# Fitting an antibody to an acidic and aromatic toxin surface

Covering a charged side chain strips away water, a cost that a binder must repay, whereas covering an aromatic ring tends to be favorable if the shapes fit. The target here, a bacterial toxin, poses both problems together: its largely helical site mixes aspartates and glutamates with tryptophans and a tyrosine, beside a methionine-bearing loop.

Target sequence: MLKILTSPEAENDLDEIWWYIAQDNPDSADKLLDEIEETSRKLARFINMGRSRDELHPGLKSFPVGMYLIFYMPICGGIEIVRVLHGMMDIDSFF

Starting antibody Fv: VH: QVQLVQSGAEVKKPGSSVKVSCKASGGSFSNVMISWVRQAPGQGLEYLGYIVPVLDKTNYNEKFKGRVTITADKSTSTAYMELSSLRSEDTAVYYCARSAINPFIPNYLMEVWGQGTMVTVSS VL: DVVMTQSPLSLPVTLGQPASISCRSSQSLVNRRGSTGLNWFQQRPGQSPRRLIYKISNRASGVPDRFSGSGSGTDFTLKISRVEAEDVGVYYCMQSSVGPSTFGQGTKLEIK

The predicted pose of the binder on its target:
């Protein structure tokens, strides 16, 4: 059984993403978060699917879902979701 | 330390427009939301809308939709609020407030406020 | 729009005594993720509003621990355990869970 841990920072990221999209359409916000969750399960199984982001933090990887990026790291038995950020943001400021 | 510095007080006639500026000093417009709130003399606070400058996305309180326009210039780190078809009841102090997007703190908390801009609408 | 109703609207308090401000929303502020965007702001005379509390009970940076928030659903409370002279001003609750964001009417805290 693969482990997916979500950092406190990533939980806050998901709350803000949901709120932001829900201003226009709550169902679209729910759908995106479902896609992020499903993608996270795939990343836990296939850890190297993501792009290496060692320039931000050693061992960090990223993978897109729509306009957003999942930032994650390998852990024993799975992955940790470190951040979830909109791709147009100044990503460096978060690391 | 981020500060929001707003343009100076204005006196306007009914039917005209006003454009208030809000410049971020000591910080950047990256990863922020700028909200606008007003306060009529002796009254409470009223939300107008917001902009996320990096996404050029706005949201308006329906009460003001059609009269309020919120814009931003990322190169000067300045947000603008323009209110048209001014009425005497639009007399208020207009505030901008900053929220950080995707921090540990939710982005709609209005964590930093400008000093306010008094707009007086009189004939 | 969600109506936020504060009570009392005027709150005279003796220095060093506790103060309590109630805020009630016209509908639940719990969003689909289980989060509640209920915030408290302080506006001292002649100043811009200042954030005190977010998400019901979290103190903003630099806010003294004599300020606390509580509540759930539609009923919320801001408490000041020991009122100091610098606490004079108007206190507003604001909901950010349901667009557009809306404020309560304000509670003017004064020293007797």
């Amino acid at each position: 059984m693969l482990k997916i841990l979500t950092s406190p920072e990533a939980e806050n990221d998901l709350d803000e993403i949901w709120w932001y999209i829900a201003q226009d359409n709550p169902d679209s916000a729910d759908k995106l978060l479902d896609e992020i969750e499903e993608t996270s399960r795939k990343l836990a199984r296939f850890i190297n699917m993501g792009r290496s982001r060692d320039e931000l933090h050693p061992g960090l990887k990223s993978f897109p879902v729509g306009m957003y990026l999942i930032f994650y790291m390998p852990i024993c038995g799975g992955i940790e979701i470190v951040r979830v950020l909109h791709g147009m943001m100044d990503i460096d400021s978060f690391f | 330390q981020v500060q929001l510095v707003q343009s100076g007080a204005e006196v306007k006639k009914p039917g005209s427009s006003v454009k208030v500026s809000c410049k971020a000093s000591g910080g950047s417009f990256s990863n922020v939301m700028i909200s606008w709130v007003r306060q009529a003399p002796g009254q409470g606070l009223e939300y107008l809308g917001y902009i996320v400058p990096v996404l050029d996305k706005t949201n308006y309180n329906e009460k003001f939709k059609g009269r309020v326009t919120i814009t931003a210039d990322k190169s000067t780190s300045t947000a603008y609020m323009e209110l048209s078809s001014l009425r005497s009841e639009d007399t208020a102090v207009y505030y901008c407030a900053r929220s950080a997007i995707n921090p540990f703190i939710p982005n709609y908390l209005m964590e930093v406020w400008g000093q306010g801009t008094m707009v007086t609408v009189s004939s | 729009d969600v109506v936020m109703t504060q009570s009392p609207l005027s709150l005279p308090v003796t220095l060093g005594q506790p103060a309590s401000i109630s805020c009630r929303s016209s509908q639940s502020l719990v969003n689909r993720r289980g989060s509640t965007g209920l915030n408290w702001f302080q506006q001292r005379p002649g100043q811009s509003p200042r954030r005190l509390i977010y998400k019901i009970s979290n103190r903003a940076s630099g806010v003294p621990d004599r300020f606390s928030g509580s509540g759930s659903g539609t009923d919320f409370t801001l408490k000041i355990s020991r009122v100091e002279a610098e606490d004079v001003g108007v206190y507003y609750c604001m909901q950010s869970s349901v667009g557009p964001s809306t404020f309560g009417q304000g509670t003017k805290l004064e020293i007797k």

All structures and outcomes below were predicted by a model, and experiments might show otherwise. Binder residues carry the prefix H: (heavy) or L: (light), target residues have none, and numbering is sequential along each chain. Each candidate was compared with the template, the best design up to that point.

## 1. H:N102D

With H:N102D in CDR-H3, the modelled interface deteriorated sharply. The asparagine had rested against Leu85 and Phe94 while its backbone hydrogen-bonded to Glu16 and Arg83. The candidate could not be placed reliably, so repulsion between aspartate and Glu16 was only a plausible explanation.

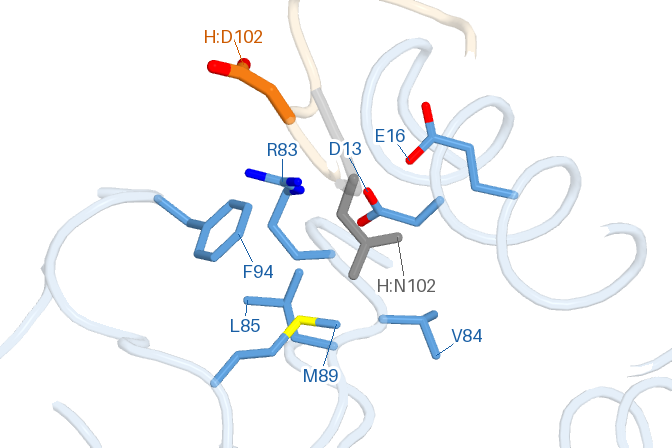
H:N102D near Glu16, Arg83, Leu85 and Phe94, with the old side chain gray, the new one orange and target residues blue. The close-ups each come from a single predicted structure, whose polar contacts are dashed; a bond that most other predictions lack is treated as absent in the text.

## 2. L:R32T

The CDR-L1 replacement L:R32T came out far behind in the prediction. Arginine had lain against Trp18 and Pro26 and formed salt bridges with Asp27 and Asp30. No dependable pose emerged, but short, neutral threonine presumably lacked the reach and charge to do likewise.

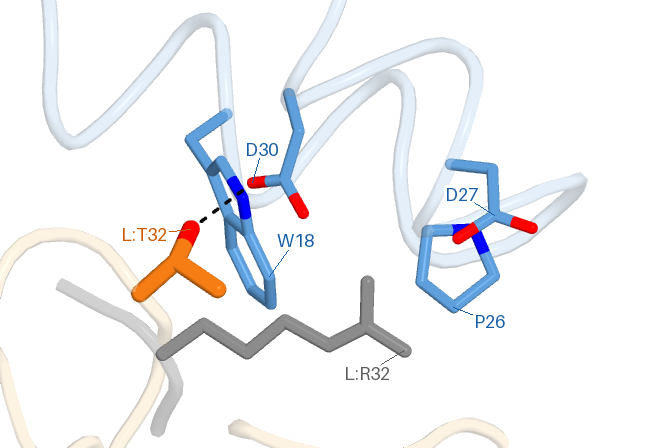
L:R32T beside Trp18, Pro26, Asp27 and Asp30.

## 3. H:P103R

H:P103R in CDR-H3 left the prediction about level. Proline had only grazed Asn12, Glu16 and Arg83. The arginine's backbone hydrogen-bonded to Glu16, and H:Leu109 gained contact with Trp19, but these additions brought no clear benefit, and proline stayed.

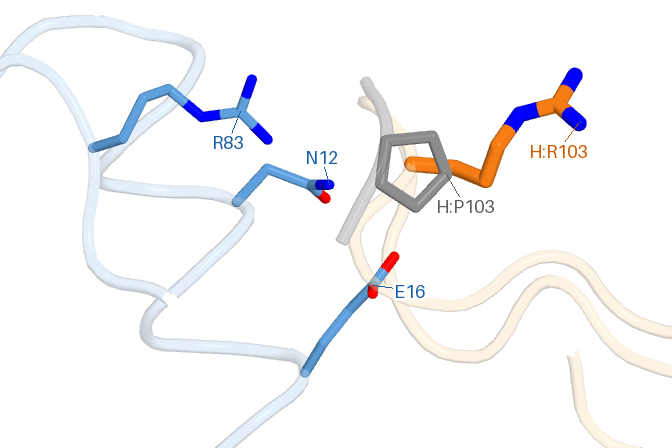
H:P103R with Asn12, Glu16 and Arg83.

## 4. L:R32Y

The candidate carrying L:R32Y fell far behind in the prediction. Its pose was uncertain. Tyrosine could in principle cover Trp18 as arginine had, but could not form salt bridges with Asp27 and Asp30. Together with threonine, it suggested that positive charge mattered here.

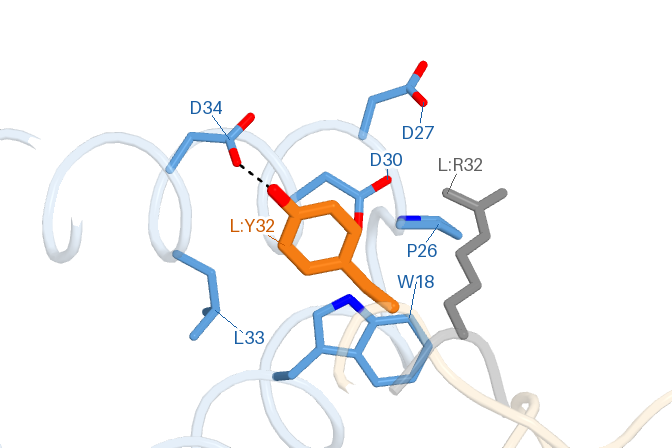
L:R32Y among Trp18, Pro26, Asp27 and Asp30.

## 5. L:N31H

After L:N31H in CDR-L1, the modelled interface deteriorated. Asparagine had sat against Trp18. The larger imidazole may have crowded that ring, although there was no trustworthy structure to check this against.

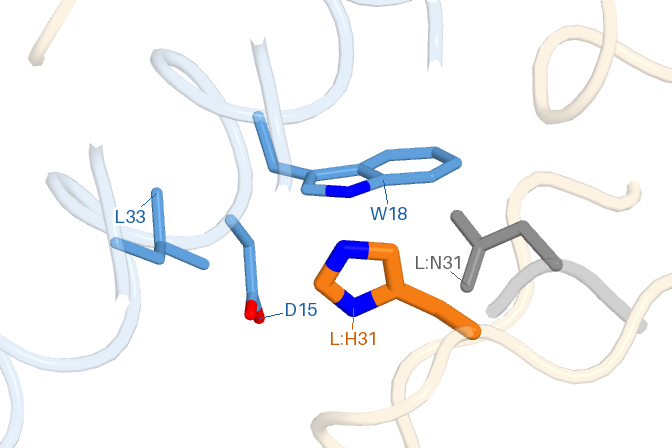
L:N31H near Asp15, Trp18 and Leu33.

## 6. L:S96-neighboring CDR-H3 loop: H:F104Q

H:F104Q in CDR-H3 came out behind in the prediction. Phenylalanine had leaned on Glu9, with its backbone hydrogen-bonded to Asn12. Flexible, polar glutamine perhaps substituted poorly for the flat nonpolar ring, but its placement remained unresolved.

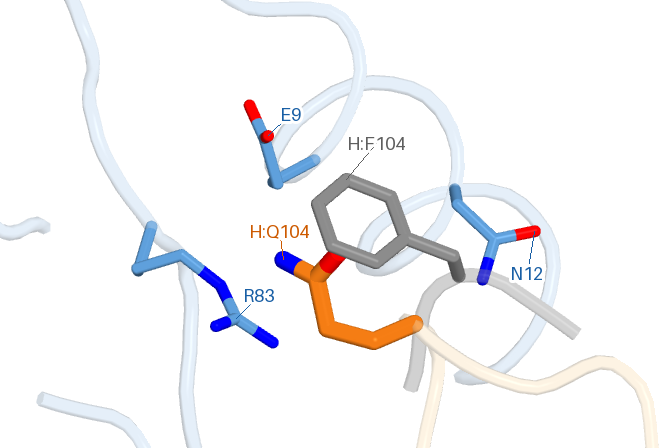
H:F104Q with Glu9, Asn12 and Arg83.

## 7. L:G37Y

With L:G37Y in CDR-L1, the modelled interface improved. Glycine had made no consistent target contact, whereas tyrosine settled against Trp19. Supplying a ring where there had been no side chain probably buried more of the indole. This candidate became the template.

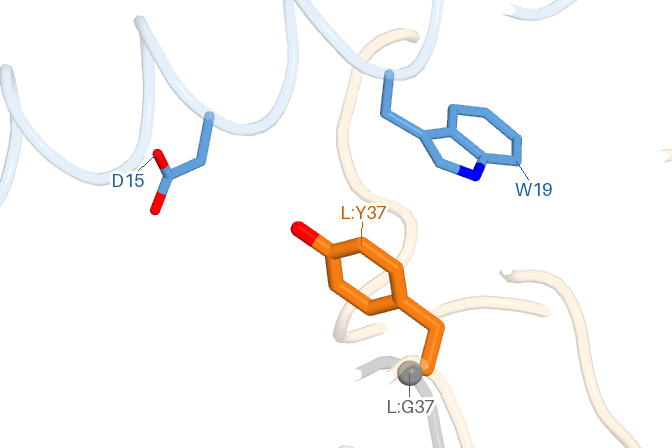
L:G37Y beside Asp15 and Trp19.

## 8. H:I105S

The CDR-H3 replacement H:I105S came out ahead in the prediction and was carried forward. Isoleucine had pressed a hydrocarbon surface against Glu16. Serine kept contact and added a hydrogen bond, its hydroxyl probably suiting the carboxylate better.

The effects spread further. H:Asn102 gained a hydrogen bond to Glu16 and H:Phe104 reached Met89, while H:Asn31 lost its contacts with Met89, Asp90 and Ser93. Some of the benefit may therefore have come from rearrangement.

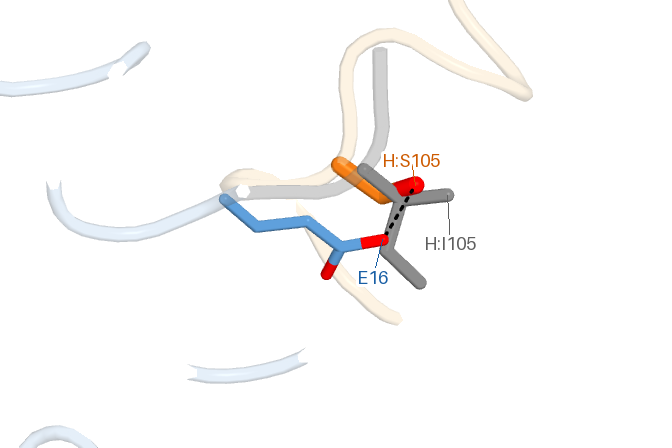
H:I105S next to Glu16.

## 9. H:F104W

H:F104W made little difference to the prediction and was not kept. In this template, phenylalanine lay against Tyr20, His86 and Met89, whereas tryptophan merely brushed Glu16. The contacts did not explain the tie, though the earlier glutamine result hinted that aromatic character was useful.

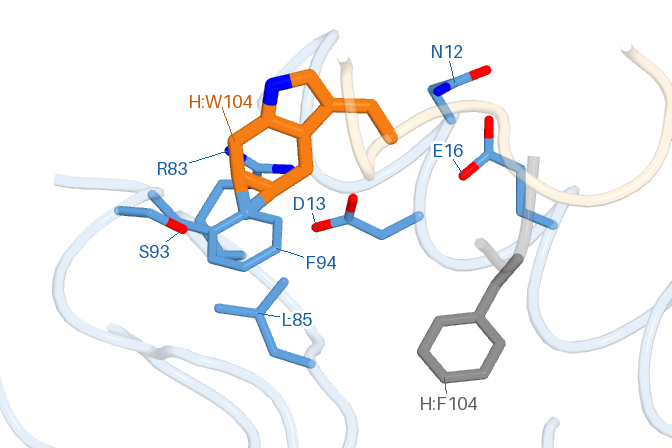
H:F104W, with the old binder laid onto the new pose, near Asn12, Glu16, Arg83 and Phe94.

## 10. L:S96Y

In CDR-L3, L:S96Y finished about even with the template in the prediction. The backbone hydrogen bond to Trp19 persisted, and tyrosine added packing there. Losses elsewhere may have offset this: H:Met33 left Trp19, H:Leu55 left Tyr20, and H:Asn102 lost its hydrogen bond to Glu16. Serine was retained.

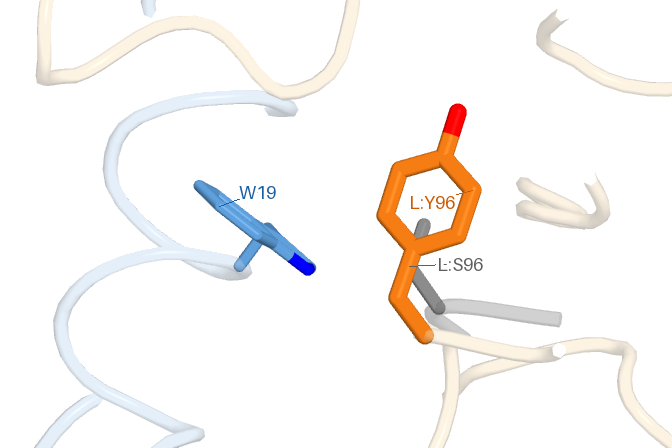
L:S96Y beside Trp19.

## 11. L:R33Y

L:R33Y in CDR-L1 caused the modelled interface to deteriorate. Arginine had paired with Glu11 and Asp15 while touching Trp18 and Leu33. Tyrosine covered Leu14, Asp15, Trp18 and Leu33, but this packing apparently could not replace the charge.

Nearby, L:Asn31 and L:Ser35 gained hydrogen bonds to Asp15, and L:Arg32 exchanged Asp27 for Asp34 and left Pro26. The bond from H:Asn102 to Glu16 also disappeared.

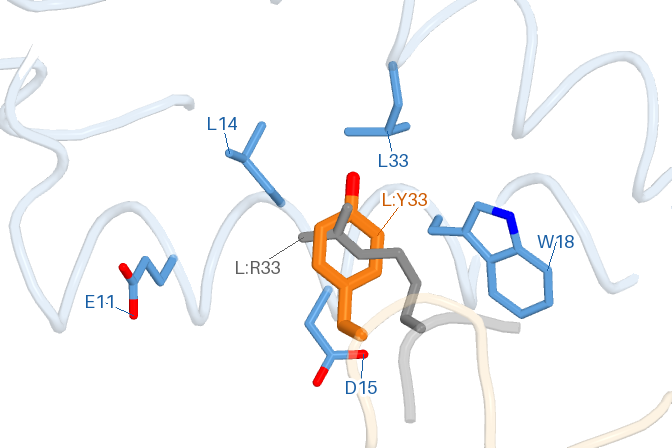
L:R33Y among Glu11, Leu14, Asp15, Trp18 and Leu33.

## 12. L:S96V

With L:S96V, the prediction was essentially unchanged, and the template stood. Valine preserved the backbone hydrogen bond to Trp19, although H:Met33 lost contact with Trp19 and Tyr20. An interaction made through the main chain probably explained why serine, tyrosine and valine fared alike.

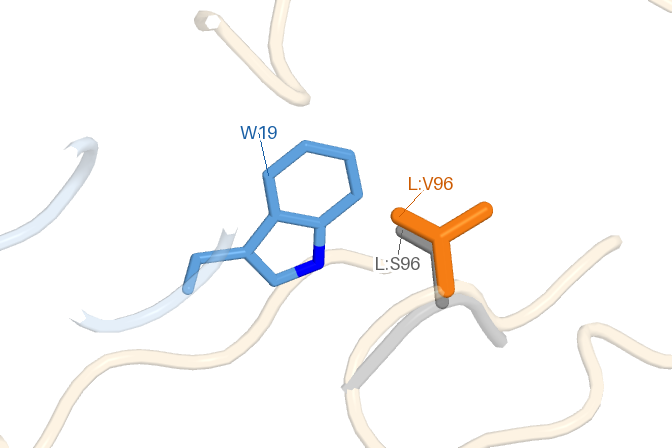
L:S96V next to Trp19.

## 13. L:S35K

The CDR-L1 replacement L:S35K improved the modelled interface and entered the template. Serine had scarcely reached Asp15, whereas lysine lay alongside it and formed a salt bridge. Its length and charge likely suited an acidic patch that could accommodate another cation besides L:Arg33.

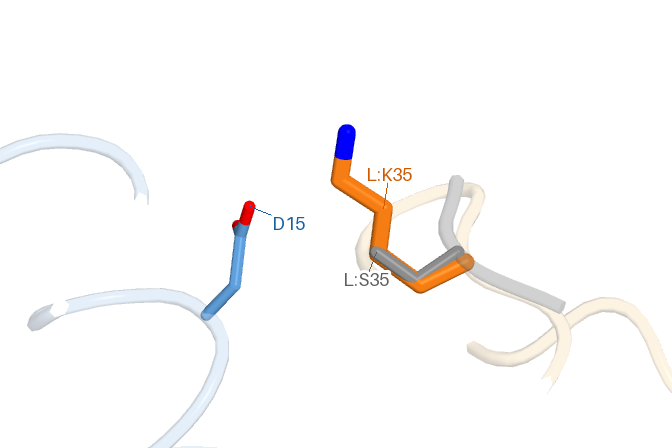
L:S35K beside Asp15.

## 14. H:L55V

H:L55V in CDR-H2 roughly tied in the prediction and was not adopted. Leucine had spanned Tyr20, His86 and Met88, while the shorter valine reached only Met88. H:Asn102 also lost its contacts with Glu16 and Met89. Leucine's extra reach thus seemed dispensable.

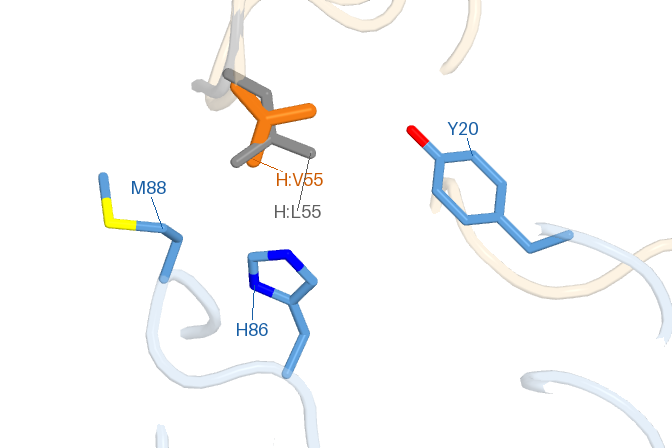
H:L55V with Tyr20, His86 and Met88.

## 15. L:R33E

The charge reversal L:R33E came out far behind in the prediction. Glutamate still touched Trp18, but arginine's salt bridges to Glu11 and Asp15 vanished, and a negative charge now sat near Asp15 and Asp30. Repulsion probably compounded the lost attraction. Elsewhere, H:Asn102 parted from Met89.

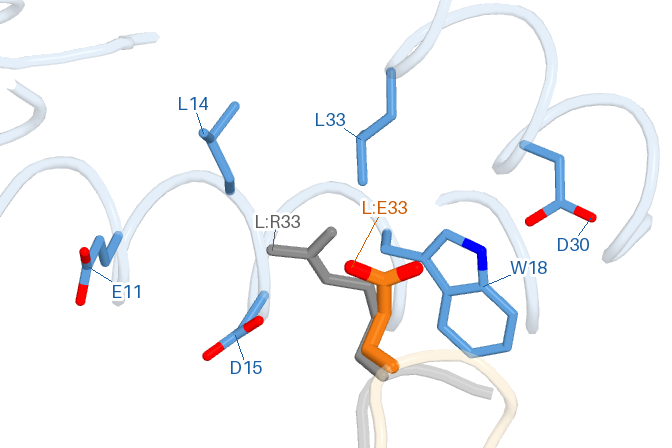
L:R33E near Glu11, Asp15, Trp18 and Asp30.

## 16. L:R33Y

When L:R33Y was made on the template containing L:Lys35, the modelled interface deteriorated greatly. Tyrosine met Asp15, Trp18 and Leu33 but again forfeited the salt bridges. L:Arg32 lost Pro26 and H:Asn102 lost its bond to Glu16. New contacts from H:Asn31 to Asp90 and Ser93, and from L:Arg32 to Asp30, did not compensate.

The nearby lysine apparently could not stand in for arginine. Why the penalty was larger this time was unclear from the contacts.

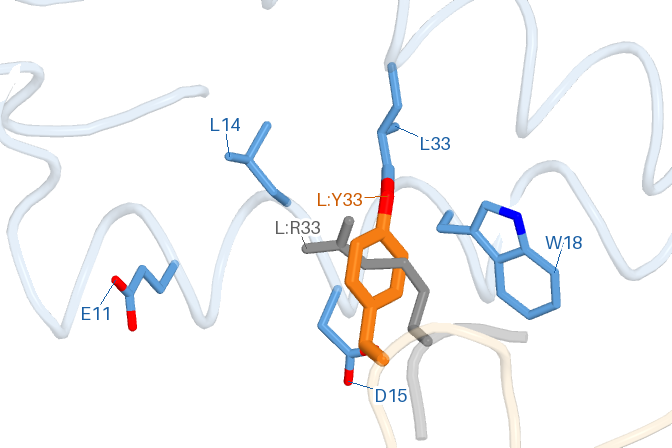
L:R33Y with Glu11, Asp15, Trp18 and Leu33.

## 17. H:M33K

The CDR-H1 candidate H:M33K ended up behind in the prediction. Methionine had nestled against Trp19 and Tyr20, whereas lysine hardly touched Trp19, and L:Arg33 lost its salt bridge to Glu11. A charged tip was probably ill suited to this aromatic patch, despite the acidic residues around it.

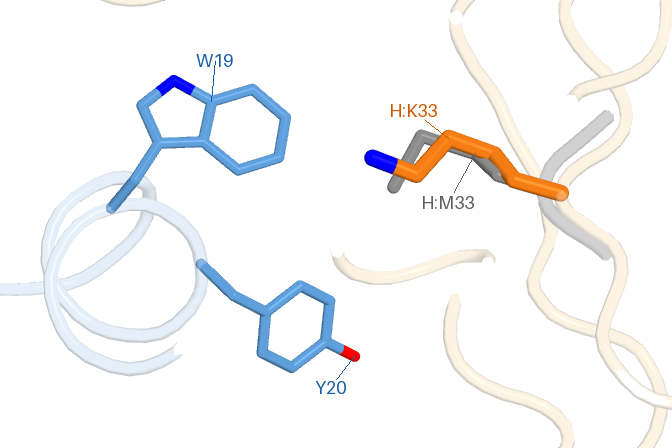
H:M33K beside Trp19 and Tyr20.

## What this target wants from a binder

The best design overall was candidate 13, which combined L:G37Y, H:I105S and L:S35K. It came out far ahead of the start in the prediction, with a confidently modelled interface.

Final sequence: VH: QVQLVQSGAEVKKPGSSVKVSCKASGGSFSNVMISWVRQAPGQGLEYLGYIVPVLDKTNYNEKFKGRVTITADKSTSTAYMELSSLRSEDTAVYYCARSAINPFSPNYLMEVWGQGTMVTVSS VL: DVVMTQSPLSLPVTLGQPASISCRSSQSLVNRRGKTYLNWFQQRPGQSPRRLIYKISNRASGVPDRFSGSGSGTDFTLKISRVEAEDVGVYYCMQSSVGPSTFGQGTKLEIK

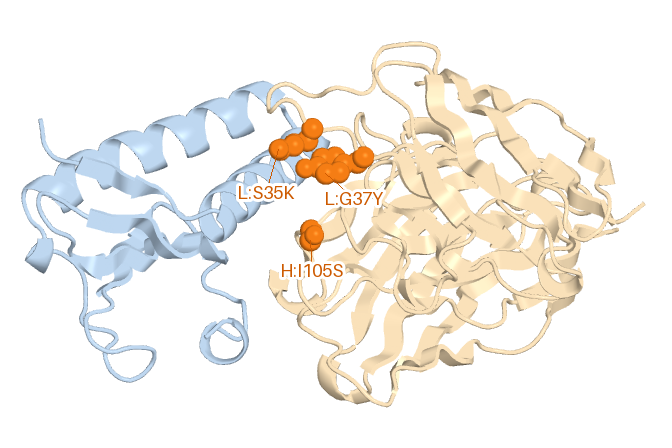
The whole final complex, with the target pale blue, the binder pale orange and side chains that differ from the start as orange spheres.

The predictions favored long, positive side chains where CDR-L1 faced carboxylates: L:Arg32 at Asp27 and Asp30, L:Arg33 at Glu11 and Asp15, and L:Lys35 at Asp15. The arginines also covered Trp18, alongside the compact L:Asn31. At Trp19 and Tyr20, the preference was for aromatic or nonpolar partners such as L:Tyr37, H:Met33 and H:Phe104. Glu16 was best served by small, neutral hydrogen-bond donors, H:Ser105 and H:Asn102. Positions H:55, H:103 and L:96 tolerated the replacements tried.

The predictions disfavored removing either of those arginines, placing acids at H:102 or L:33, enlarging L:Asn31 to histidine, and trading the H:104 ring for glutamine. Added positive charge helped beside Asp15 but hurt at H:33, so each side chain was best matched to its immediate neighbors on the target.